The site on this target, a GIY-YIG nuclease family protein from Bacteroidota, posed a problem of mixed chemistry. A helix and its adjoining loop presented a methionine and a phenylalanine among basic, acidic and amide side chains, so a binder had to cover nonpolar surface while accommodating the charges around it. All structures and binding outcomes described here were computed predictions, not measurements.

Target sequence: MKTKKELKDQYKQMEFPMGVFQVKCTVNEKVLVDNSVDIESKWNRHRMELKFGNHKNKDLQSDWNNYGEDKFVVETLSVLKKSEEENVNYNKELKALQNLIIEERKIENTY

Starting antibody Fv: VH: QVQLQESGPGLVKPSETLSLTCTVSGGSISSDDYLWTWIRQSPGKGLEWIGHIFADERTNYNPSLKSRLTISIDTSKTQFSLKLSSVTAADTAIYYCVRIDAQGGGDIWGQGTMVTVSS VL: DIQMTQSPSSLSASVGDRVTITCQASQDVQKFLNWYQQKPGKAPKLLIYDANKLQTGVPSRFSGSGSGTDFTFTISSLQPEDIATYFCQHDRGKTSAFGGGTKVEIK

Predicted starting complex, target first:
Amino acid sequence: MKTKKELKDQYKQMEFPMGVFQVKCTVNEKVLVDNSVDIESKWNRHRMELKFGNHKNKDLQSDWNNYGEDKFVVETLSVLKKSEEENVNYNKELKALQNLIIEERKIENTY
Amino acid sequence: QVQLQESGPGLVKPSETLSLTCTVSGGSISSDDYLWTWIRQSPGKGLEWIGHIFADERTNYNPSLKSRLTISIDTSKTQFSLKLSSVTAADTAIYYCVRIDAQGGGDIWGQGTMVTVSS
Amino acid sequence: DIQMTQSPSSLSASVGDRVTITCQASQDVQKFLNWYQQKPGKAPKLLIYDANKLQTGVPSRFSGSGSGTDFTFTISSLQPEDIATYFCQHDRGKTSAFGGGTKVEIK
């Protein structure tokens, strides 16, 4: 049985998962693999840039313009658990995890 | 509460540069969640989107104005600005600064400031 | 550039009437279509965003529908305080544009 503290920690992780994710076009199965300490927030930033035509990935921008938002989904590929230490810089760990996931799953159809 | 206020000269001579500042109070403008936008309205006529700027300084401009238009942001002063060069009578309008929420909804408008282009 | 054609340019209706305003985009704007209300001497007020989402604090008699190029704004039961000009606006892509407006008056 989980303690009250363990349940609180689980809720925090579930609300704001940190890890590796992909934005997938359901028409052609192409993906943009990315990482974040807050996946939902990073996905919102991608959506904003795509909506206003300013996304740095021009192929993703083109497919978004052609197929529309409803043809894109976000999928979490791997979750990285928060350290109990404060002020941990997760950037290096997230990048390493992303590279591992790309190699392990042989992700090749990318934006 | 976040508020936007336009400031600048109400009268500008033809061929000169129209310069307006929007001062944002009650919040910062460094967040990537917002577009800092200029919109104008000719008296008794419709609304015209001028352009917007993100906190990271990327801009999008109305193509009809782009060659004369600069929008800038200063996050340390919590301000963003509009410069429109070579003005004519067609640029006479009420100018609004607007905070647009990138996810939709919740926009915030300034009161508007009247700018007249006349000799 | 995506142009917005708004119809009608004006209308007159009685209190309690259903009012319908339309906008047509020259290109696909997906659901990125907003509706604004403007009363004389005031800045525009957002009523509907993303075609059909009601802005917080806006009465439920206001609604929007459509996607792509054809959009409809409805006031289910016109009230005296709804006398205003209504504008559609797309905000899809690098540019944005407003419709020409619809002036709504009470008979």
């Amino acid at each position: 049985m989980k303690t009250k503290k363990e349940l609180k920690d689980q809720y925090k992780q579930m609300e704001f998962p940190m890890g590796v994710f992909q934005v997938k076009c359901t028409v052609n199965e192409k993906v943009l693999v990315d990482n974040s300490v807050d996946i939902e927030s990073k996905w919102n930033r991608h959506r904003m840039e795509l909506k206003f035509g300013n996304h740095k990935n021009k192929d993703l921008q083109s497919d978004w313009n052609n197929y529309g938002e409803d043809k894109f989904v976000v999928e979490t590929l791997s979750v990285l658990k928060k350290s109990e230490e404060e002020n941990v810089n997760y950037n290096k760990e997230l990048k390493a995890l992303q590279n591992l996931i790309i190699e392990e799953r042989k992700i090749e159809n990318t934006y | 509460q976040v508020q936007l206020q336009e400031s600048g000269p109400g009268l500008v001579k033809p061929s000169e540069t129209l310069s307006l500042t929007c001062t944002v109070s009650g919040g910062s403008i460094s967040s990537d969640d917002y577009l800092w936008t200029w919109i104008r309205q000719s008296p008794g006529k419709g609304l015209e989107w001028i352009g917007h700027i993100f906190a990271d300084e990327r801009t999008n401009y109305n193509p009809s104005l782009k060659s004369r238009l600069t929008i800038s942001i200063d996050t340390s002063k919590t301000q963003f600005s509009l410069k429109l060069s070579s003005v004519t009578a067609a640029d006479t309008a009420i100018y609004y600064c607007v905070r647009i929420d990138a996810q939709g909804g919740g926009d915030i408008w300034g009161q508007g400031t009247m700018v007249t282009v006349s000799s | 550039d995506i142009q917005m054609t708004q119809s009608p340019s004006s209308l007159s209706a009685s209190v309690g009437d259903r009012v319908t305003i339309t906008c047509q985009a020259s290109q696909d704007v997906q659901k990125f279509l907003n509706w604004y209300q403007q009363k004389p001497g005031k800045a525009p007020k957002l009523l509907i965003y993303d075609a059909n989402k009601l802005q917080t604090g806006v009465p439920s008699r206001f609604s929007g529908s459509g996607s792509g190029t054809d959009f409809t704004f409805t006031i289910s039961s016109l009230q005296p305080e709804d006398i205003a000009t209504y504008f559609c606006q797309h905000d899809r892509g690098k540019t944005s544009a407003f419709g020409g407006g619809t002036k709504v008056e009470i008979k």

Heavy-chain residues carry the prefix H:, light-chain residues L:, and target residues none. Numbering is sequential along each chain and follows no antibody convention.

In the starting model, H:L35 lay against F52, while H:F54 and H:A102 covered M48. Salt bridges joined H:D32 to R45, H:R58 to E49 and L:D91 to K51. The backbone of L:G93 and L:K94 hydrogen-bonded to that of K51 and F52. Each round made replacements in the running best and was compared with it.

Round 1 introduced L:D91E in CDR-L3, and the modelled interaction got stronger. Glutamate kept the salt bridge that aspartate had made with K51, and the H:A102 backbone gained a hydrogen bond to the same lysine. The extra methylene may have let the carboxylate meet K51 in a more favorable geometry. This variant became the running best.

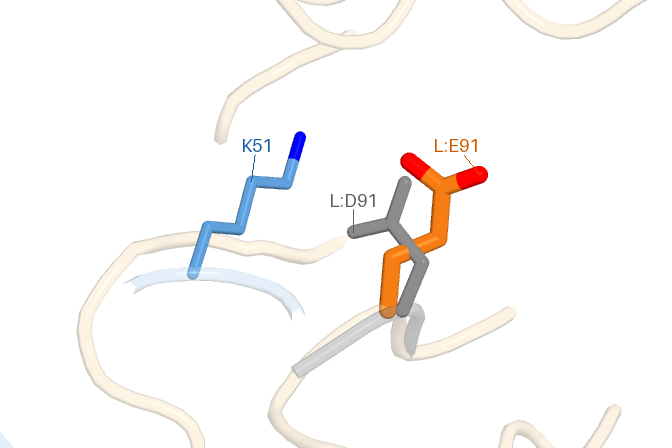
L:D91E beside K51, with the old binder laid onto the new pose, the old side chain in gray, the new one in orange and target residues in blue. These views use one predicted model apiece and draw its polar contacts as dashes; a bond that most other predictions lack is treated as absent in the text.

In round 2, the framework replacement L:Y49F left predicted affinity essentially unchanged. Neither ring made steady contact with the target, so the hydroxyl apparently had little to contribute. The running best kept its tyrosine.

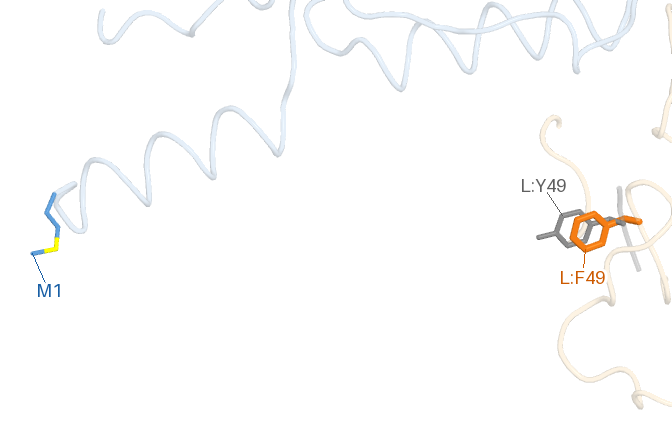
L:Y49F, shown with target residue M1.

Round 3 combined H:L35I, L:F32K and L:L54I, which were expected to reduce affinity sharply. No reliable complex emerged. H:L35 had rested on F52 and L:F32 on K51, whereas L:L54 had no steady contact. Putting a lysine beside K51 could have turned packing into repulsion, although its effect could not be separated from the others.

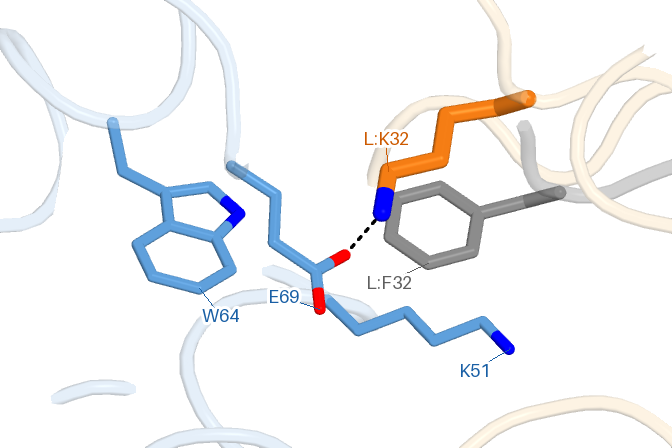
L:F32K, shown with K51, W64 and E69.

With H:G106S, L:E91D and L:G93S in round 4, the modelled interaction got much weaker, and the pose was too uncertain to interpret. H:G106 had made no steady contact, but the other two residues had both engaged K51. Aspartate at L:91 had supported a salt bridge in the starting design, so that reversal alone seemed an unlikely explanation for the loss of the pose.

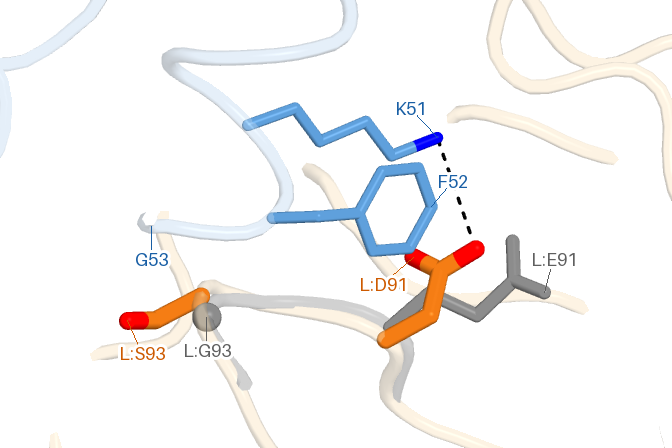
L:G93S and L:E91D near K51, F52 and G53.

Round 5 tested H:L35Q, L:G93L and L:K94R, and predicted affinity fell steeply. The glutamine packed on M48 and F52, but leucine at L:93 lost the backbone hydrogen bond to K51 and only grazed F52 and N65. The arginine hydrogen-bonded to the F52 and G53 backbone while bringing its charge close to K58. Repulsion there, or disturbed backbone pairing at K51, may have outweighed the added contacts.

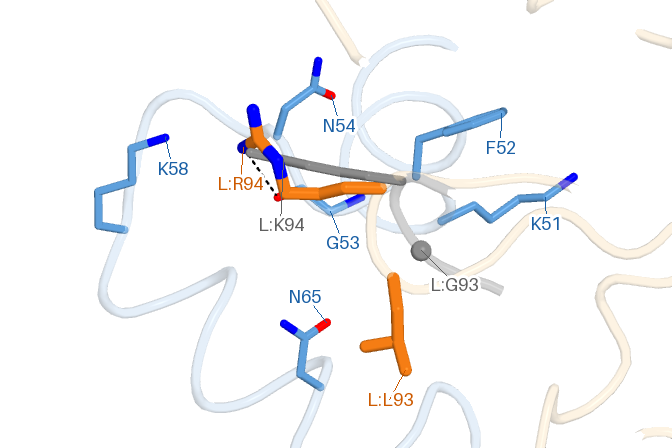
L:K94R and L:G93L beside K51, F52, G53, N54, K58 and N65.

The round 6 replacements, H:Q103S, H:G106S and L:R92Y, were expected to enhance affinity. In CDR-H3, serine gave up the hydrogen bonds of H:Q103 to N44 and R47, and H:S106 made no steady contact. The tyrosine lost the arginine's bond to the N65 backbone. Elsewhere, H:L35 gained packing on M48 and H:H52 on F52, and the R45 salt bridge passed from H:D32 to H:D33. Better nonpolar packing, or one less positive charge near K51, might have accounted for the gain. All three replacements were carried forward.

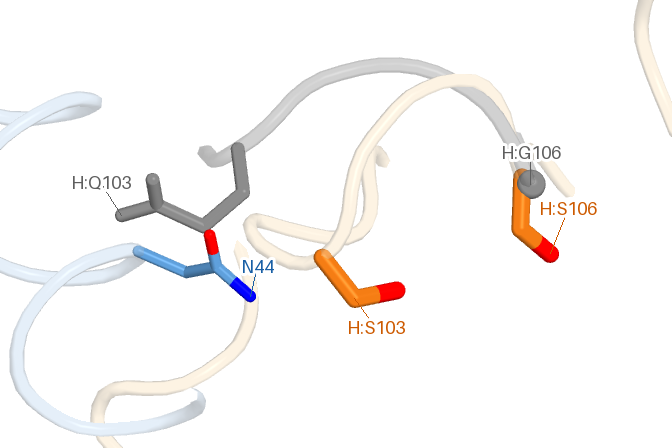
H:Q103S and H:G106S with N44, the old binder laid onto the new pose.

In round 7, H:D32W, H:D33N and H:F54L weakened the modelled interaction. Tryptophan lay against R45 as the aspartate had, but the neutral H:N33 exchanged the R45 salt bridge for hydrogen bonds to S41. Leucine only brushed M48, where the broader ring of H:F54 had covered M48, E49 and N54. The H:D56 salt bridge with K56 also disappeared. Losses of both charge pairing and aromatic coverage plausibly contributed.

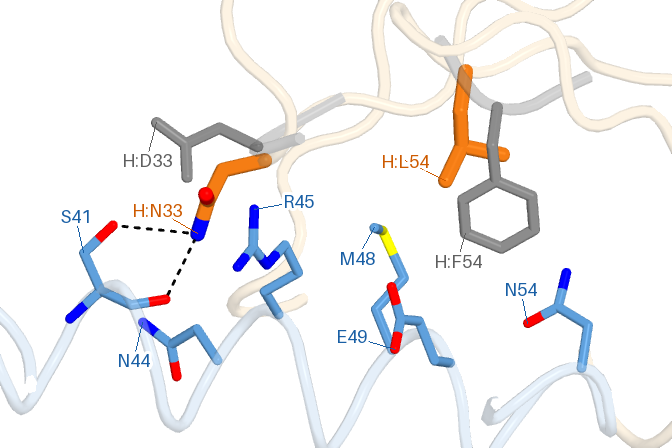
H:D33N and H:F54L with S41, N44, R45, M48, E49 and N54.

Round 8 brought together H:T59G, L:F32Y and L:K94G, and was expected to reduce affinity. The tyrosine hydrogen-bonded to W64 and E69 but no longer packed on R47 or W64. Glycine at L:94 bonded to the F52 backbone in place of G53, while H:59 remained marginal to N54. The R45 salt bridge returned to H:D32, and the one between H:D56 and K56 was lost. The new hydrogen bonds apparently did not offset these changes.

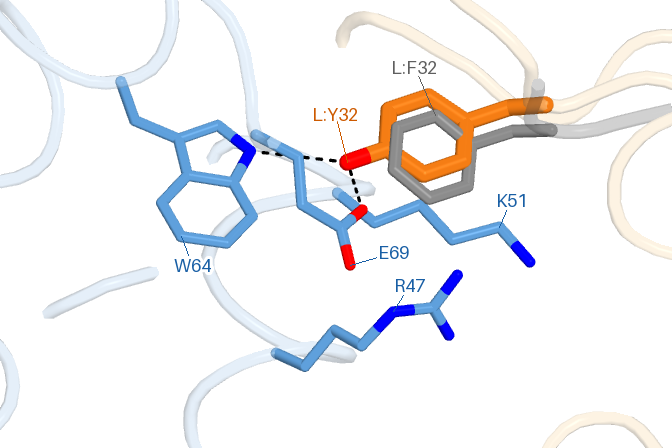
L:F32Y among R47, K51, W64 and E69.

For H:T59S, H:A102L and L:G93S in round 9, the modelled interaction was far weaker, with no dependable pose. H:T59 had hardly reached N54, but H:A102 had sat against N44 and M48, and L:G93 against the K51 backbone. Enlarging either of these small residues could have crowded the target helix.

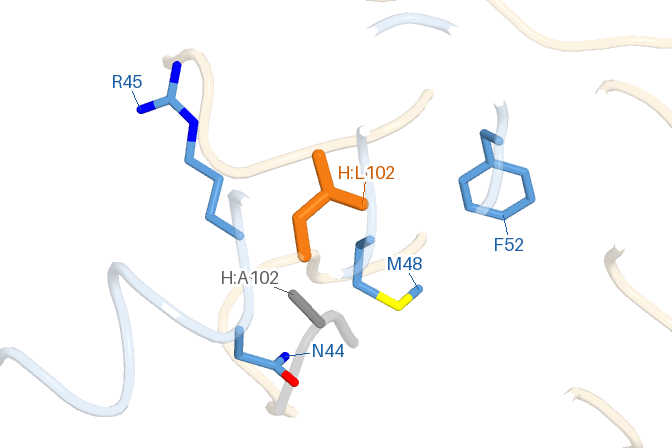
H:A102L, shown with N44, R45, M48 and F52.

Round 10 made H:L35A, H:S106G and L:Y92Q, and the modelled interaction got stronger. Alanine in CDR-H1 retained only slight contact with M48 and F52, while H:F54 gained packing on F52 and H:R58 on N54. The smaller side chain may have let CDR-H2 settle closer, though it was not tested alone. L:Q92 only skimmed K51, and the restored H:G106 had no steady contact. This variant became the running best.

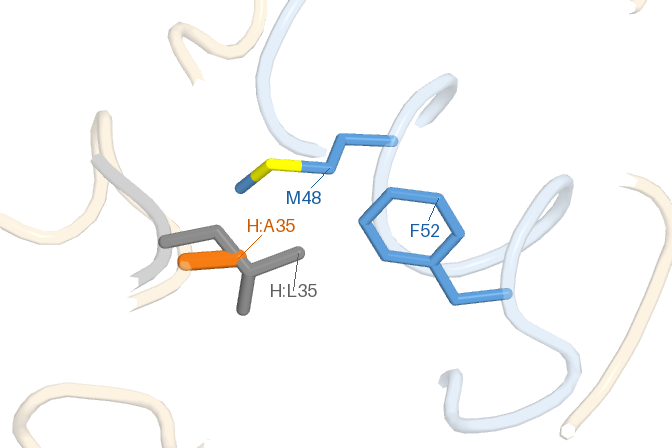
H:L35A next to M48 and F52.

H:D32L, in round 11, left the modelled interaction about as strong as before and was not retained. Leucine packed on R45 just as aspartate had. With the neighboring H:D33 supplying the salt bridge, a charge at H:32 appeared dispensable.

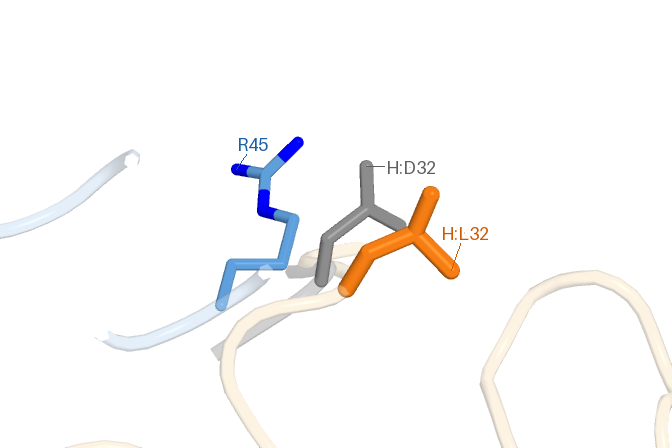
H:D32L beside R45.

In round 12, H:Y34R, L:Q30F and L:G93T were expected to reduce affinity substantially. H:34 still made only glancing contact with M48. Phenylalanine at L:30 packed on Y67 and G68 but could not reproduce the glutamine's hydrogen bond to the E69 backbone. Threonine preserved the backbone bond to K51. The K56 salt bridge was lost and R45 switched to H:D32, suggesting a shift extending beyond the replaced residues.

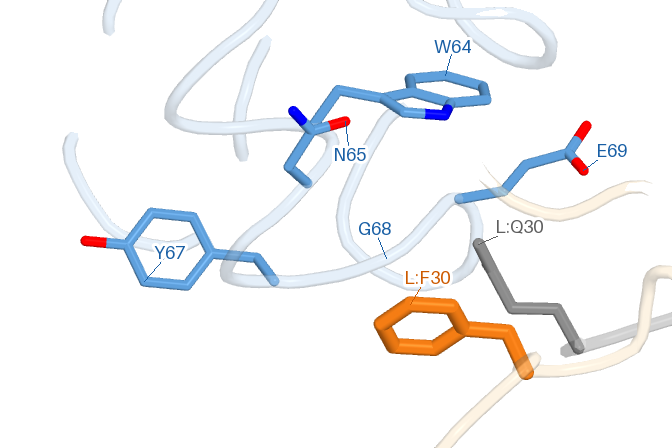
L:Q30F with W64, N65, Y67, G68 and E69.

Round 13 paired H:D101E and H:A102M with L:E91V, and the modelled interaction weakened drastically. The complex could not be placed with confidence. H:D101 had been peripheral to M48, but methionine added bulk where alanine had fitted against N44 and M48, and valine removed the carboxylate paired with K51. Either change could have been costly.

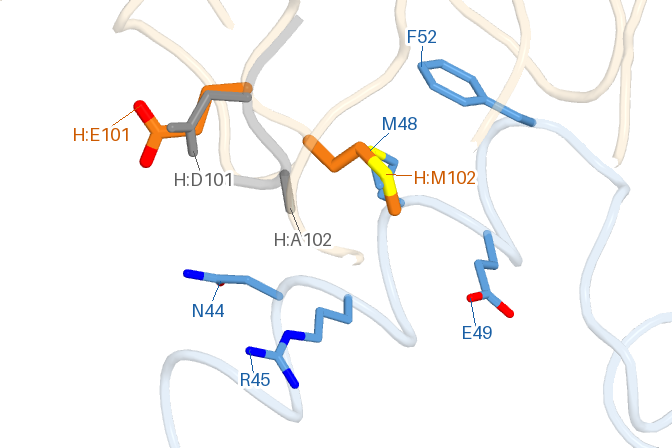
H:A102M and H:D101E with N44, R45, M48, E49 and F52, the variant laid onto the earlier design's pose.

A large drop in predicted affinity followed H:A55S, L:Q55E and L:E91Q in round 14. Neither position 55 had steady target contact before or after. Glutamine at L:91 packed on K51 and F52 but lacked the charge for a salt bridge, and H:R58 now lay near the like-charged R45. Neutralizing L:91 was the most direct explanation, although indirect effects of the other replacements remained possible.

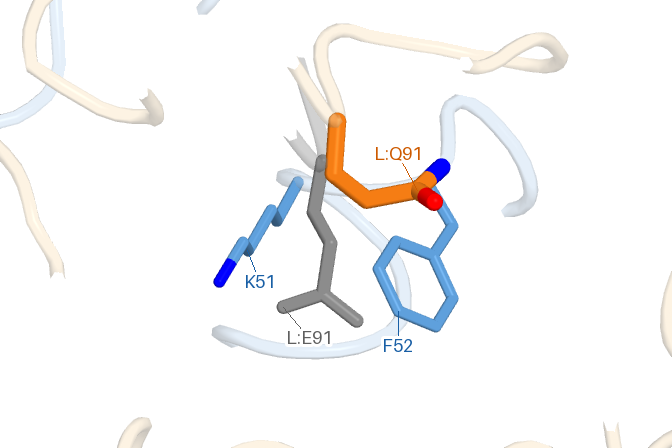
L:E91Q beside K51 and F52.

Round 15 tested L:Q30H in CDR-L1, and the modelled interaction got much weaker. Histidine bonded to the backbone of N65 instead of E69 and packed on G68. Across the interface, H:D56 lost K56 and came near the like-charged E49, while R45 again switched from H:D33 to H:D32. Since only one residue had changed, the reach and flexibility of glutamine seemed important for holding the whole binder in register.

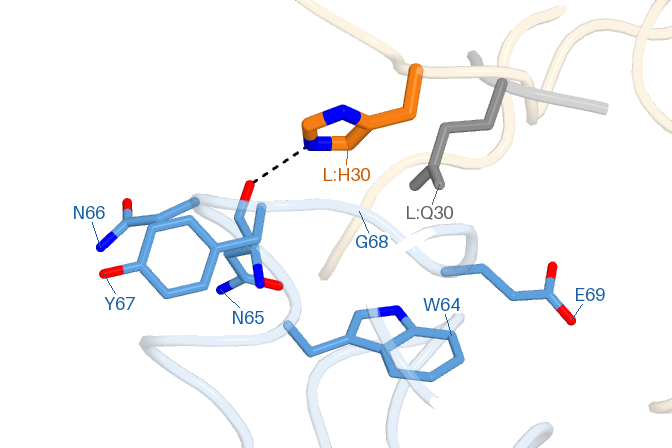
L:Q30H with W64, N65, N66, Y67, G68 and E69.

L:G93D, in round 16, was expected to reduce affinity. The backbone hydrogen bond to K51 survived, and H:N60 and L:K94 even gained hydrogen bonds, although H:R58 lost its packing on N54. These contacts did not clearly explain the decline. Glycine may have allowed a loop conformation or a close approach that any side chain hindered, consistent with the predicted losses in variants carrying serine, leucine or threonine there.

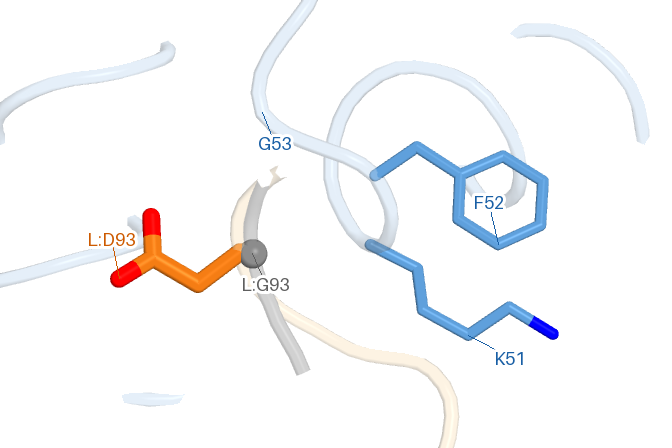
L:G93D near K51, F52 and G53.

In round 17, H:S103I made the modelled interaction weaker. Both residues made only slight contact with N44, so the contacts offered no explanation. A branched nonpolar side chain may have suited this polar edge, or the CDR-H3 conformation, less well than serine.

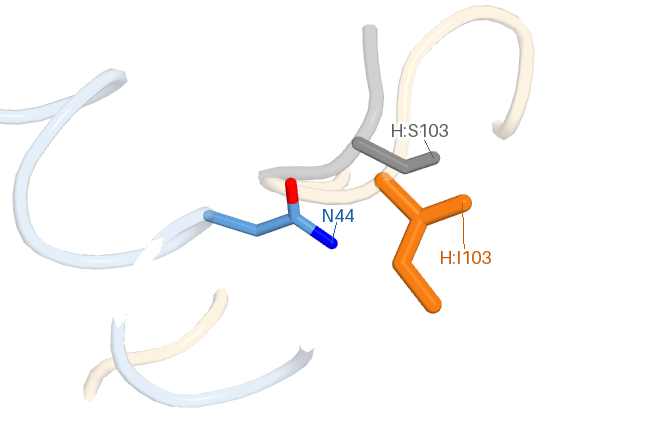
H:S103I beside N44.

Round 18 combined H:Y34F, H:R58D and L:F32Y, which were expected to reduce affinity greatly. No trustworthy pose was obtained. H:Y34 had been marginal, whereas L:F32 had packed on K51, W64 and E69. H:R58 had paired with E49 and bonded to the N54 backbone, so aspartate would have placed a negative charge where an acidic partner lay. That reversal was a plausible, though unisolated, cause.

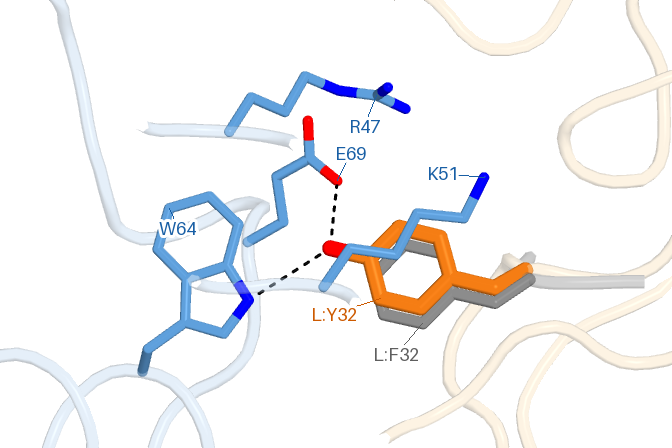
L:F32Y, shown with R47, K51, W64 and E69.

The best design overall was that of round 10, which differed from the start by H:L35A, H:Q103S, L:D91E and L:R92Q. Its interface was modelled with confidence, and it was expected to bind far more strongly than the starting antibody.

Final design: VH: QVQLQESGPGLVKPSETLSLTCTVSGGSISSDDYAWTWIRQSPGKGLEWIGHIFADERTNYNPSLKSRLTISIDTSKTQFSLKLSSVTAADTAIYYCVRIDASGGGDIWGQGTMVTVSS VL: DIQMTQSPSSLSASVGDRVTITCQASQDVQKFLNWYQQKPGKAPKLLIYDANKLQTGVPSRFSGSGSGTDFTFTISSLQPEDIATYFCQHEQGKTSAFGGGTKVEIK

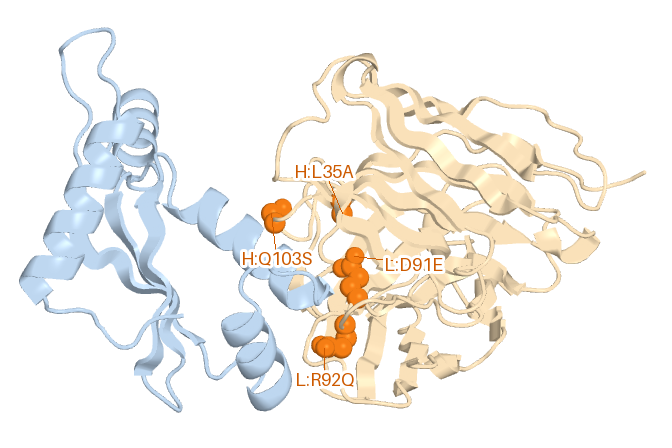
The whole final complex, with the target in pale blue, the binder in pale orange and side chains that differ from the start as orange spheres.

The predictions favored a binder that surrounded M48, K51 and F52 with complementary charge and aromatic surface. K51 was best served by glutamate at L:91, with L:F32 packed alongside and glycine at L:93 pairing with its backbone. H:F54 and H:H52 supplied rings over the M48 and F52 patch, and L:Q30 secured the edge of the site at the E69 backbone. Around this core, H:D33 paired with R45 and H:R58 with E49. H:D56 and L:D50 met K56 and R47, although neither was varied.

Small side chains were favored at H:35, H:102 and H:103, with the evidence for the first two coming only from combined replacements. H:32 tolerated leucine, and L:49 tolerated loss of its hydroxyl. The predictions argued most directly against a side chain at L:93, histidine at L:30 and isoleucine at H:103. Less directly, they disfavored bulk at H:102, replacing either H:F54 or L:F32, and neutralizing or reversing the paired charges. Added hydrogen bonds did not by themselves raise predicted affinity, and the favored designs were those that kept both chains seated with their charges matched.